Interviewer: The target is a PRD domain-containing protein from Vibrio: MVETMKERMKMLLKAGVISQCAHNIALMATEALEKEWVVDIQSDQVQMAMTHFARAIDRIQLGNEISEGLDSEIFAEIKEDECYPLIQAMNKKLCDFTKIETIPDAENSFFISNLYAMYLERT

The starting nanobody, numbered sequentially along its chain, is: EVQLVESGGGVVQPGGSLRLSCVASRISSGLIYSAWYRQTPGNQRDWLATIDYLGFAFYADSVKGRFTVSRDNAKNTVYLQMNSLRPEDTALYYCRDGLRGYWGQGTLVTVSS

Predicted starting complex, target first:
């Protein structure tokens, strides 16, 4: 059973799991992904990725960012993939929506891994 | 290619509990996030729960409150704790690797008296 992204984000906001700011940014990110990558925004993969993105925004804005990022060997595998420049471009666009001047490397590594997973699913 | 191995299935009476495990075969590929699904004969796989690398989890309404997903990153393992089992929970249970979309072969859970 897959819930719509708007309903999912609204439930998380109502339950206090994410802030209004994170909710709005996650919906902007979802629209960009749907339009540019033509992903199925109803899939559990996109819903998980956007939930993670929203919660990470809140962590960063509260000064509670994670200190340990994605395993370095796994991250290296992602960077070696031919699609990595496309992942980087989308990552920059989504991070720009946040208006956060500097996204911590540890948090960004998971943003990149989630985008990578979504990119692979579409192919 | 990463292989996922589910285990912990078996026969249990209604009201009972089981804990399923999902282990990735290659440590370098890890489980970035994992989802649990189940399938009865002739039907599509139903999503049950998802957990990310940091331990944040969410659940389908049908299992919320009865099932708990957790993970042990040191063991590259994800668990599904199933409580208050009902006959309709009888199914083949699968985990799915969220990074690459891999599926395990499944572990059978039978709830019957």
């Amino acid at each position: 059973m897959v819930e719509t992204m708007k309903e999912r984000m609204k439930m998380l906001l109502k339950a206090g799991v994410i802030s209004q700011c994170a909710h709005n940014i996650a919906l902007m990110a979802t629209e960009a992904l749907e339009k540019e990558w033509v992903v199925d925004i109803q899939s559990d993969q996109v819903q998980m990725a956007m939930t993670h993105f929203a919660r990470a925004i809140d962590r960063i804005q509260l000064g509670n960012e994670i200190s340990e990022g994605l395993d370095s060997e796994i991250f290296a595998e992602i960077k070696e993939d031919e699609c990595y420049p496309l992942i980087q471009a989308m990552n920059k666009k989504l991070c720009d929506f946040t208006k956060i001047e500097t996204i911590p490397d540890a948090e960004n590594s998971f943003f990149i891994s989630n985008l990578y997973a979504m990119y692979l699913e579409r192919t | 290619e990463v292989q996922l191995v589910e285990s912990g299935g078996g026969v249990v009476q209604p009201g009972g509990s089981l804990r399923l495990s999902c282990v990735a075969s290659r440590i370098s590929s890890g489980l970035i996030y994992s989802a649990w699904y189940r399938q009865t004969p002739g039907n599509q796989r139903d999503w049950l729960a998802t957990i990310d690398y940091l331990g944040f989890a969410f659940y389908a309404d049908s299992v919320k409150g009865r099932f708990t997903v957790s993970r042990d990153n040191a063991k590259n393992t994800v668990y599904l704790q199933m409580n208050s089992l009902r006959p309709e929970d009888t199914a083949l249970y699968y985990c799915r690797d969220g990074l690459r979309g891999y599926w395990g072969q499944g572990t059978l859970v039978t709830v019957s008296s």

Designer: All structures and binding outcomes here are computer predictions, not measurements.

Interviewer: Does the candidate with proline in place of the binder's Gly98 bind less well than the starting baseline?

Designer: Yes, less well, by prediction. This CDR3 glycine makes a backbone hydrogen bond to the target's Gln45, and with proline no reliable pose emerges. Proline stiffens the backbone and lacks an amide hydrogen, either of which could spoil that arrangement.

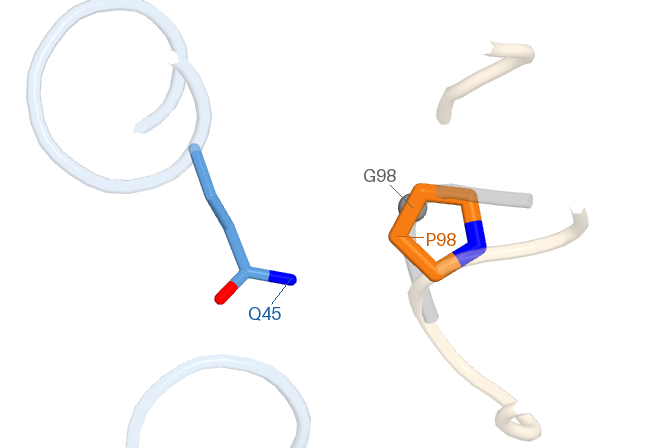
Proline in place of Gly98 near Gln45, with the old residue gray, the new one orange and the target blue. Throughout, dashed lines are the polar contacts of just the one model drawn; only those that persist from model to model count as bonds in the text.

Interviewer: Any binding benefit from valine in place of Phe56?

Designer: None; it's a predicted liability. The CDR2 phenylalanine rests against the target's Val17, Thr51 and Arg55. Valine, which leaves the pose uncertain, is probably too small to span all three.

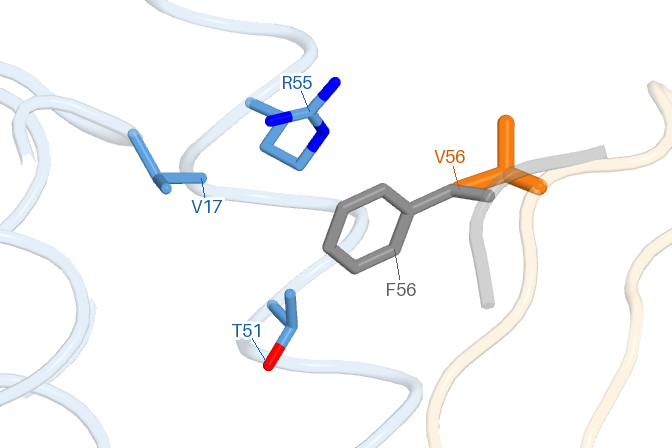
Valine in place of Phe56, with the target's Val17, Thr51 and Arg55.

Interviewer: Would arginine in place of Tyr53 disrupt binding?

Designer: Yes, severely, in the prediction. This CDR2 tyrosine lies against the target's Phe110, whereas the arginine version finds no convincing placement. A long, charged side chain may sit poorly by that hydrophobic ring.

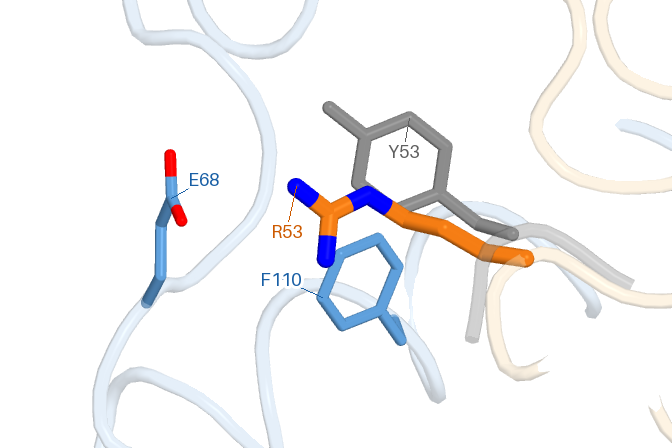
Arginine in place of Tyr53, with the target's Glu68 and Phe110.

Interviewer: True or false: with phenylalanine in place of Arg100, the nanobody no longer binds as well as the baseline.

Designer: False; it's expected to bind about as well. CDR3 trades a salt bridge to the target's Glu77 for packing against Ile74 and Tyr116, while the binder's Tyr33 loses its packing on Gln45. The gains and losses seem to cancel, and the baseline keeps arginine.

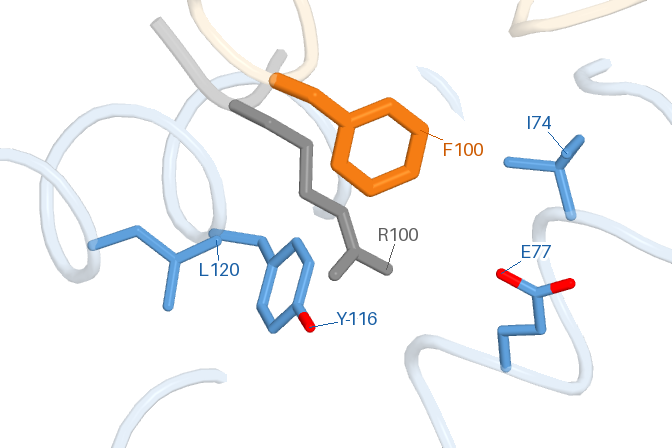
Phenylalanine in place of Arg100, with the target's Ile74, Glu77, Tyr116 and Leu120.

Interviewer: Does binding survive methionine in place of Arg96 intact?

Designer: No, predicted binding weakens. Arg96, in CDR3, forms a salt bridge with the target's Glu121. Methionine is long but uncharged, so it cannot make that pairing, and the pose becomes doubtful.

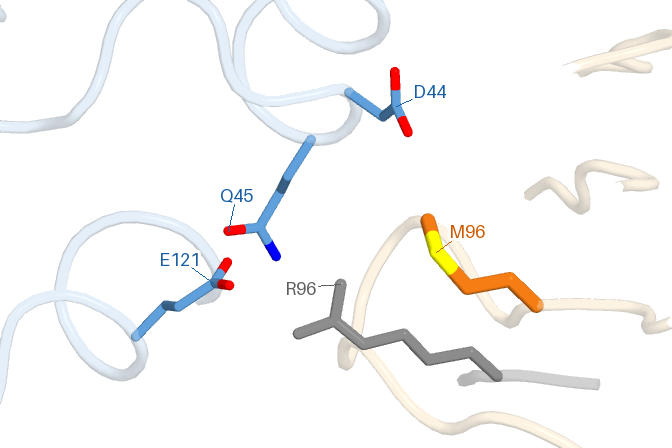
Methionine in place of Arg96, with the target's Asp44, Gln45 and Glu121.

Interviewer: Does the candidate with glutamine in place of Arg96 bind less well than the baseline?

Designer: Yes, it's modelled as weaker, again without a dependable pose. Glutamine can hydrogen bond, but it is shorter and neutral. Together, the two swaps suggest that Glu121 wants a positive partner.

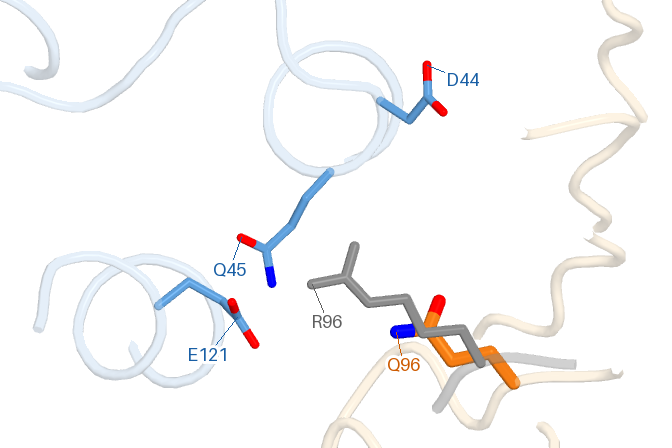
Glutamine in place of Arg96, with the target's Asp44, Gln45 and Glu121.

Interviewer: Is there any benefit from leucine in place of Asp52?

Designer: No, it's predicted to hurt. This CDR2 aspartate touches the target's Met48, which might seem to invite a hydrophobic residue, yet leucine yields no trustworthy pose. That contact alone doesn't explain the loss.

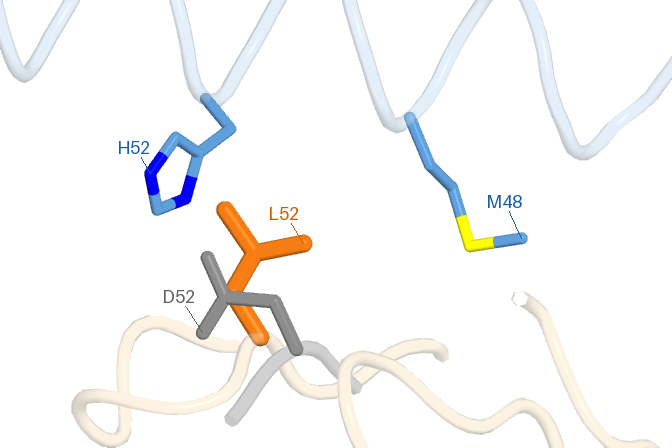
Leucine in place of Asp52, with the target's Met48 and His52.

Interviewer: Would isoleucine in place of Arg100 disrupt binding?

Designer: Yes, computed binding suffers. The salt bridge to the target's Glu77 goes, and no clear pose remains. Phenylalanine offset that loss, so perhaps isoleucine lacks the reach or flat face to pack similarly.

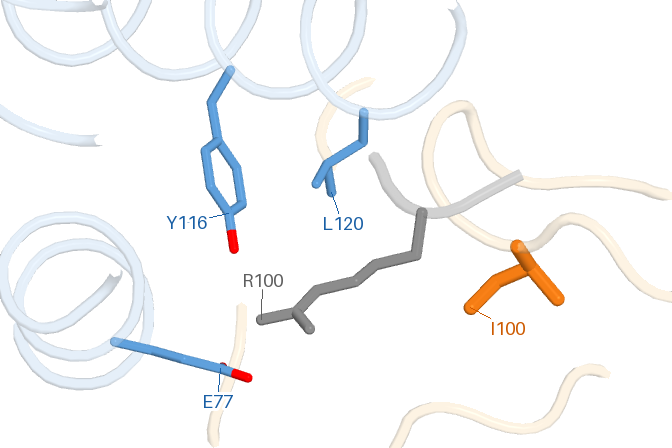
Isoleucine in place of Arg100, overlaid on the earlier design's pose, with the target's Glu77, Tyr116 and Leu120.

Interviewer: True or false: isoleucine in place of Ser29 leaves binding weaker than the baseline's.

Designer: True, as predicted. This CDR1 serine only grazes the target's Ile74, and isoleucine gives an unsettled pose. Such a slight contact offers little explanation, though the loop may prefer a small polar residue.

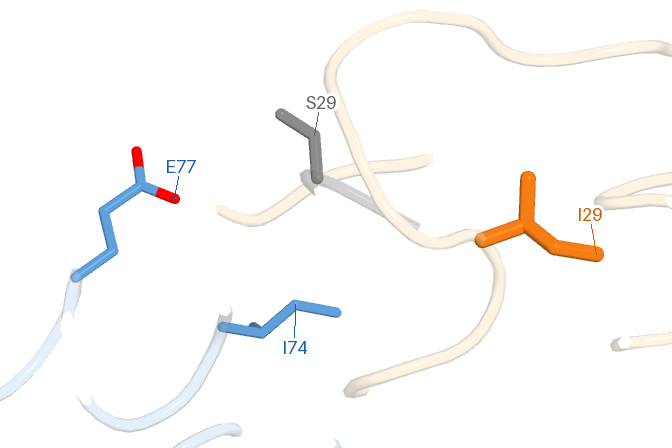
Isoleucine in place of Ser29, overlaid on the earlier design's pose, with the target's Ile74 and Glu77.

Interviewer: Does binding survive tyrosine in place of Gly98?

Designer: Yes, and it's predicted to improve. Where glycine offered only a backbone bond to the target's Gln45, tyrosine packs against both Gln45 and Met48. The binder's Asp52 loses touch with Met48, but the ring apparently more than compensates by filling space glycine left empty. This becomes the baseline.

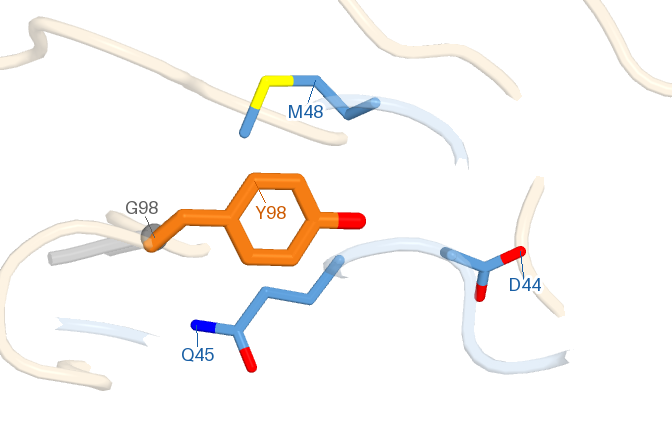
Tyrosine in place of Gly98, with the target's Asp44, Gln45 and Met48.

Interviewer: Does the candidate with asparagine in place of Tyr53 bind less well than that baseline?

Designer: No, it's expected to bind better. In this baseline, tyrosine just brushes the target's Phe110. Asparagine packs against it and adds a hydrogen bond to His52. A compact, neutral polar group seems to fit where arginine did not, and the swap is carried forward.

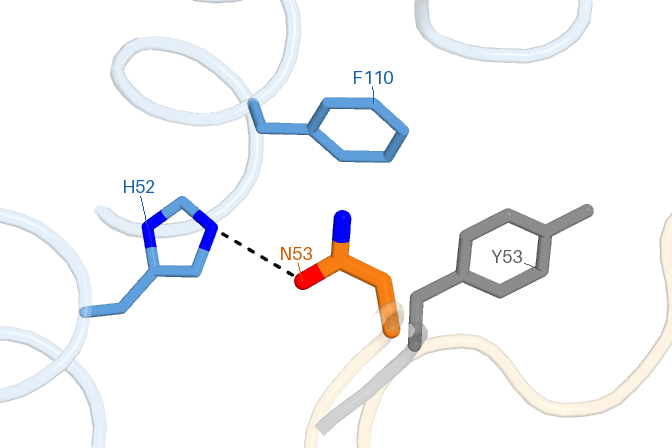
Asparagine in place of Tyr53, with the target's His52 and Phe110.

Interviewer: Any benefit from serine in place of Leu54?

Designer: None; it's a large predicted liability. This CDR2 leucine packs against the target's Arg59 and Ile66, while serine keeps only Arg59, and the pose shifts. New contacts appear, including a salt bridge from the binder's Asp52 to Arg59, but its Ile32, Trp47 and Leu99 come away from the target's Ile74, Asp44 and Ser113, respectively. Leucine's hydrophobic bulk probably helps seat the whole binder.

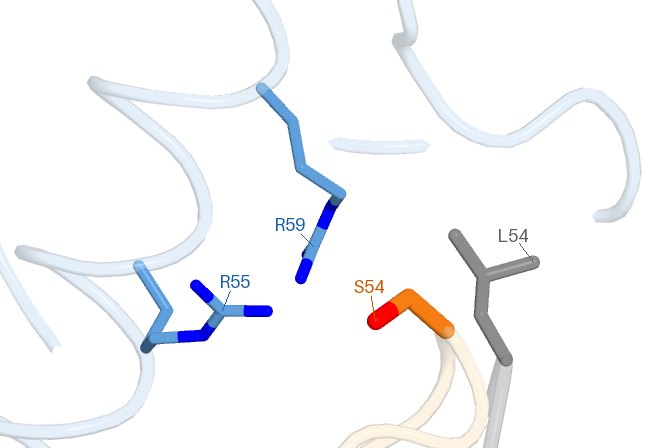
Serine in place of Leu54, with the old binder overlaid on the new pose and the target's Arg55 and Arg59 shown.

Interviewer: Would isoleucine in place of Phe56 disrupt binding?

Designer: Yes, badly, according to the prediction. No credible pose replaces the ring's packing on the target's Val17, Thr51 and Arg55. As with valine, being hydrophobic isn't enough. The site seems to want a broad aromatic face, which also suits a neighbouring arginine.

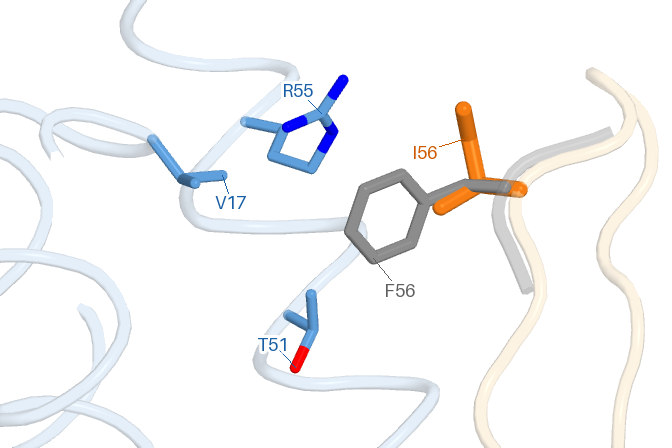
Isoleucine in place of Phe56, with the target's Val17, Thr51 and Arg55.

Interviewer: True or false: with leucine in place of Phe58, the nanobody no longer matches the baseline's binding.

Designer: False; predicted binding is far better. This CDR2 phenylalanine contacts the target's Met48 and Thr51, whereas leucine contacts Met48 and Arg8. The smaller side chain may settle more easily, but the contacts hardly explain so large a gain: the binder's Lys64 now approaches the like-charged Arg8, and its Tyr98 loses a backbone hydrogen bond to Gln45. Leucine joins the baseline.

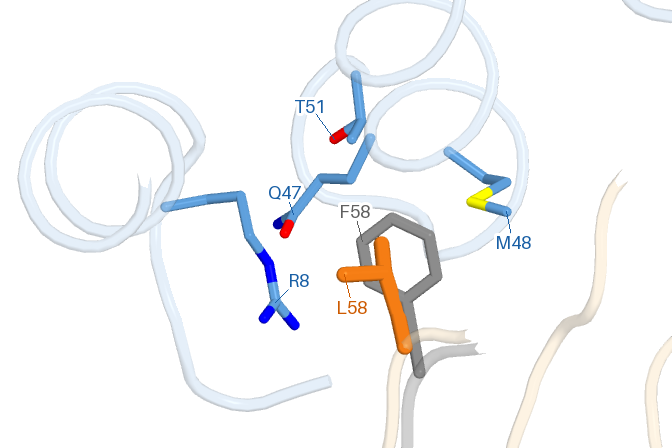
Leucine in place of Phe58, with the target's Arg8, Gln47, Met48 and Thr51.

Interviewer: Does binding survive proline in place of Tyr33 intact?

Designer: Yes, essentially intact, as modelled. This CDR1 tyrosine packs on the target's Met48, His52 and Asn114, and hydrogen bonds to Asn114. Proline keeps only Met48, and the binder's Ile32 loses Phe110. In possible compensation, its Arg26 gains a salt bridge to Glu77, and its Asp61 and Lys64 no longer sit near the target's like-charged Glu3 and Arg8. The baseline stays unchanged.

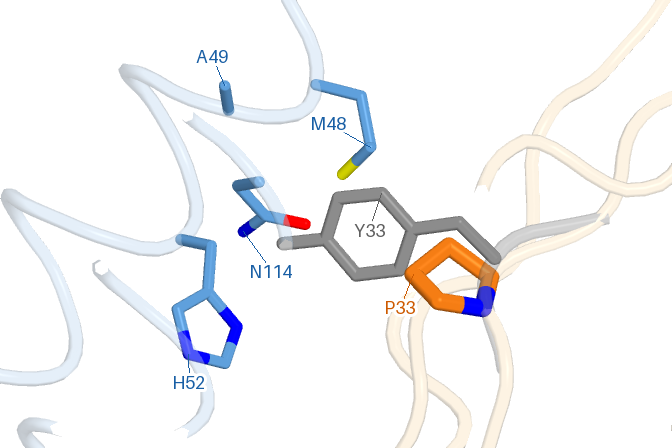
Proline in place of Tyr33, with the target's Met48, Ala49, His52 and Asn114.

Interviewer: Does the candidate with phenylalanine in place of Tyr33 bind less well than the baseline?

Designer: No, it's predicted to bind better. The ring still packs on the target's Met48, His52 and Asn114, giving up the hydrogen bond, and the binder's Asp61 is no longer close to Glu3. Both swaps here suggest the hydroxyl is dispensable, and keeping the ring may be phenylalanine's edge over proline. It enters the baseline.

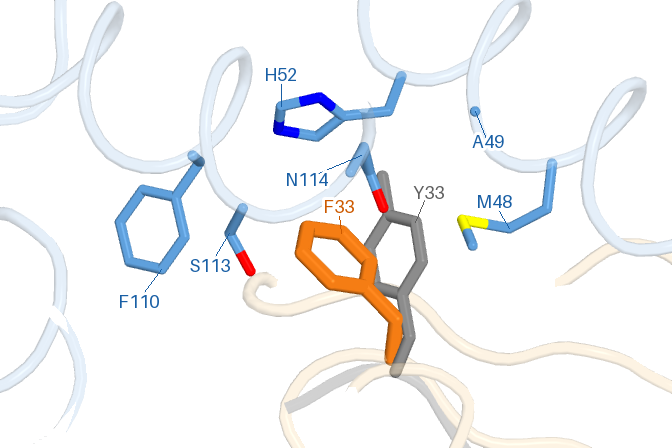
Phenylalanine in place of Tyr33, with the target's Met48, Ala49, His52, Phe110, Ser113 and Asn114.

Interviewer: Which design comes out best overall?

Designer: The one combining Phe33, Asn53, Leu58 and Tyr98. It's predicted to bind far better than the start, with a confidently modelled interface. Its sequence is: EVQLVESGGGVVQPGGSLRLSCVASRISSGLIFSAWYRQTPGNQRDWLATIDNLGFALYADSVKGRFTVSRDNAKNTVYLQMNSLRPEDTALYYCRDYLRGYWGQGTLVTVSS

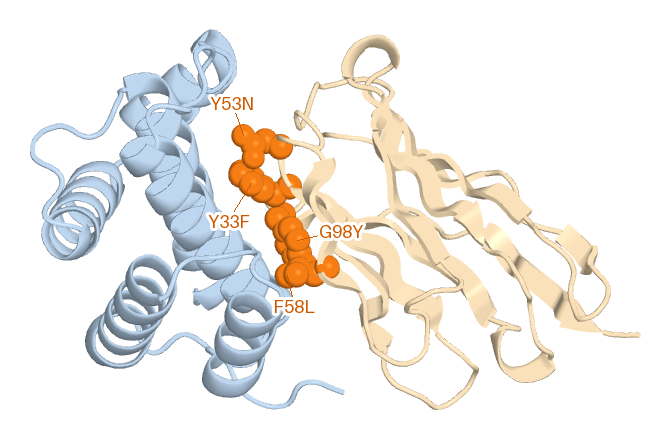
The final complex, with the target pale blue, the binder pale orange and the side chains that differ from the start as orange spheres.

Interviewer: What does this target want from a binder?

Designer: The predictions favor nonpolar packing around the target's Met48, from the binder's Phe33 and Leu58. They also favor an aromatic ring at binder position 56 against Val17, Thr51 and Arg55, leucine at 54 against Ile66, and a compact polar residue at 53 to bond with His52. Tyrosine suits 98, where it ends up packing on Gln45 and hydrogen bonding to Asp44.

Charge pairs complete the modelled interface: the binder's Arg96 with Glu121, Asp52 with Arg55, and Arg100 with Glu77, although phenylalanine serves about equally at 100.

On the binder, the predictions argue most strongly against arginine at 53, serine at 54 and branched aliphatic replacements for Phe56. They also disfavor neutral replacements for Arg96, leucine at 52, proline at 98, and isoleucine at 29 or 100.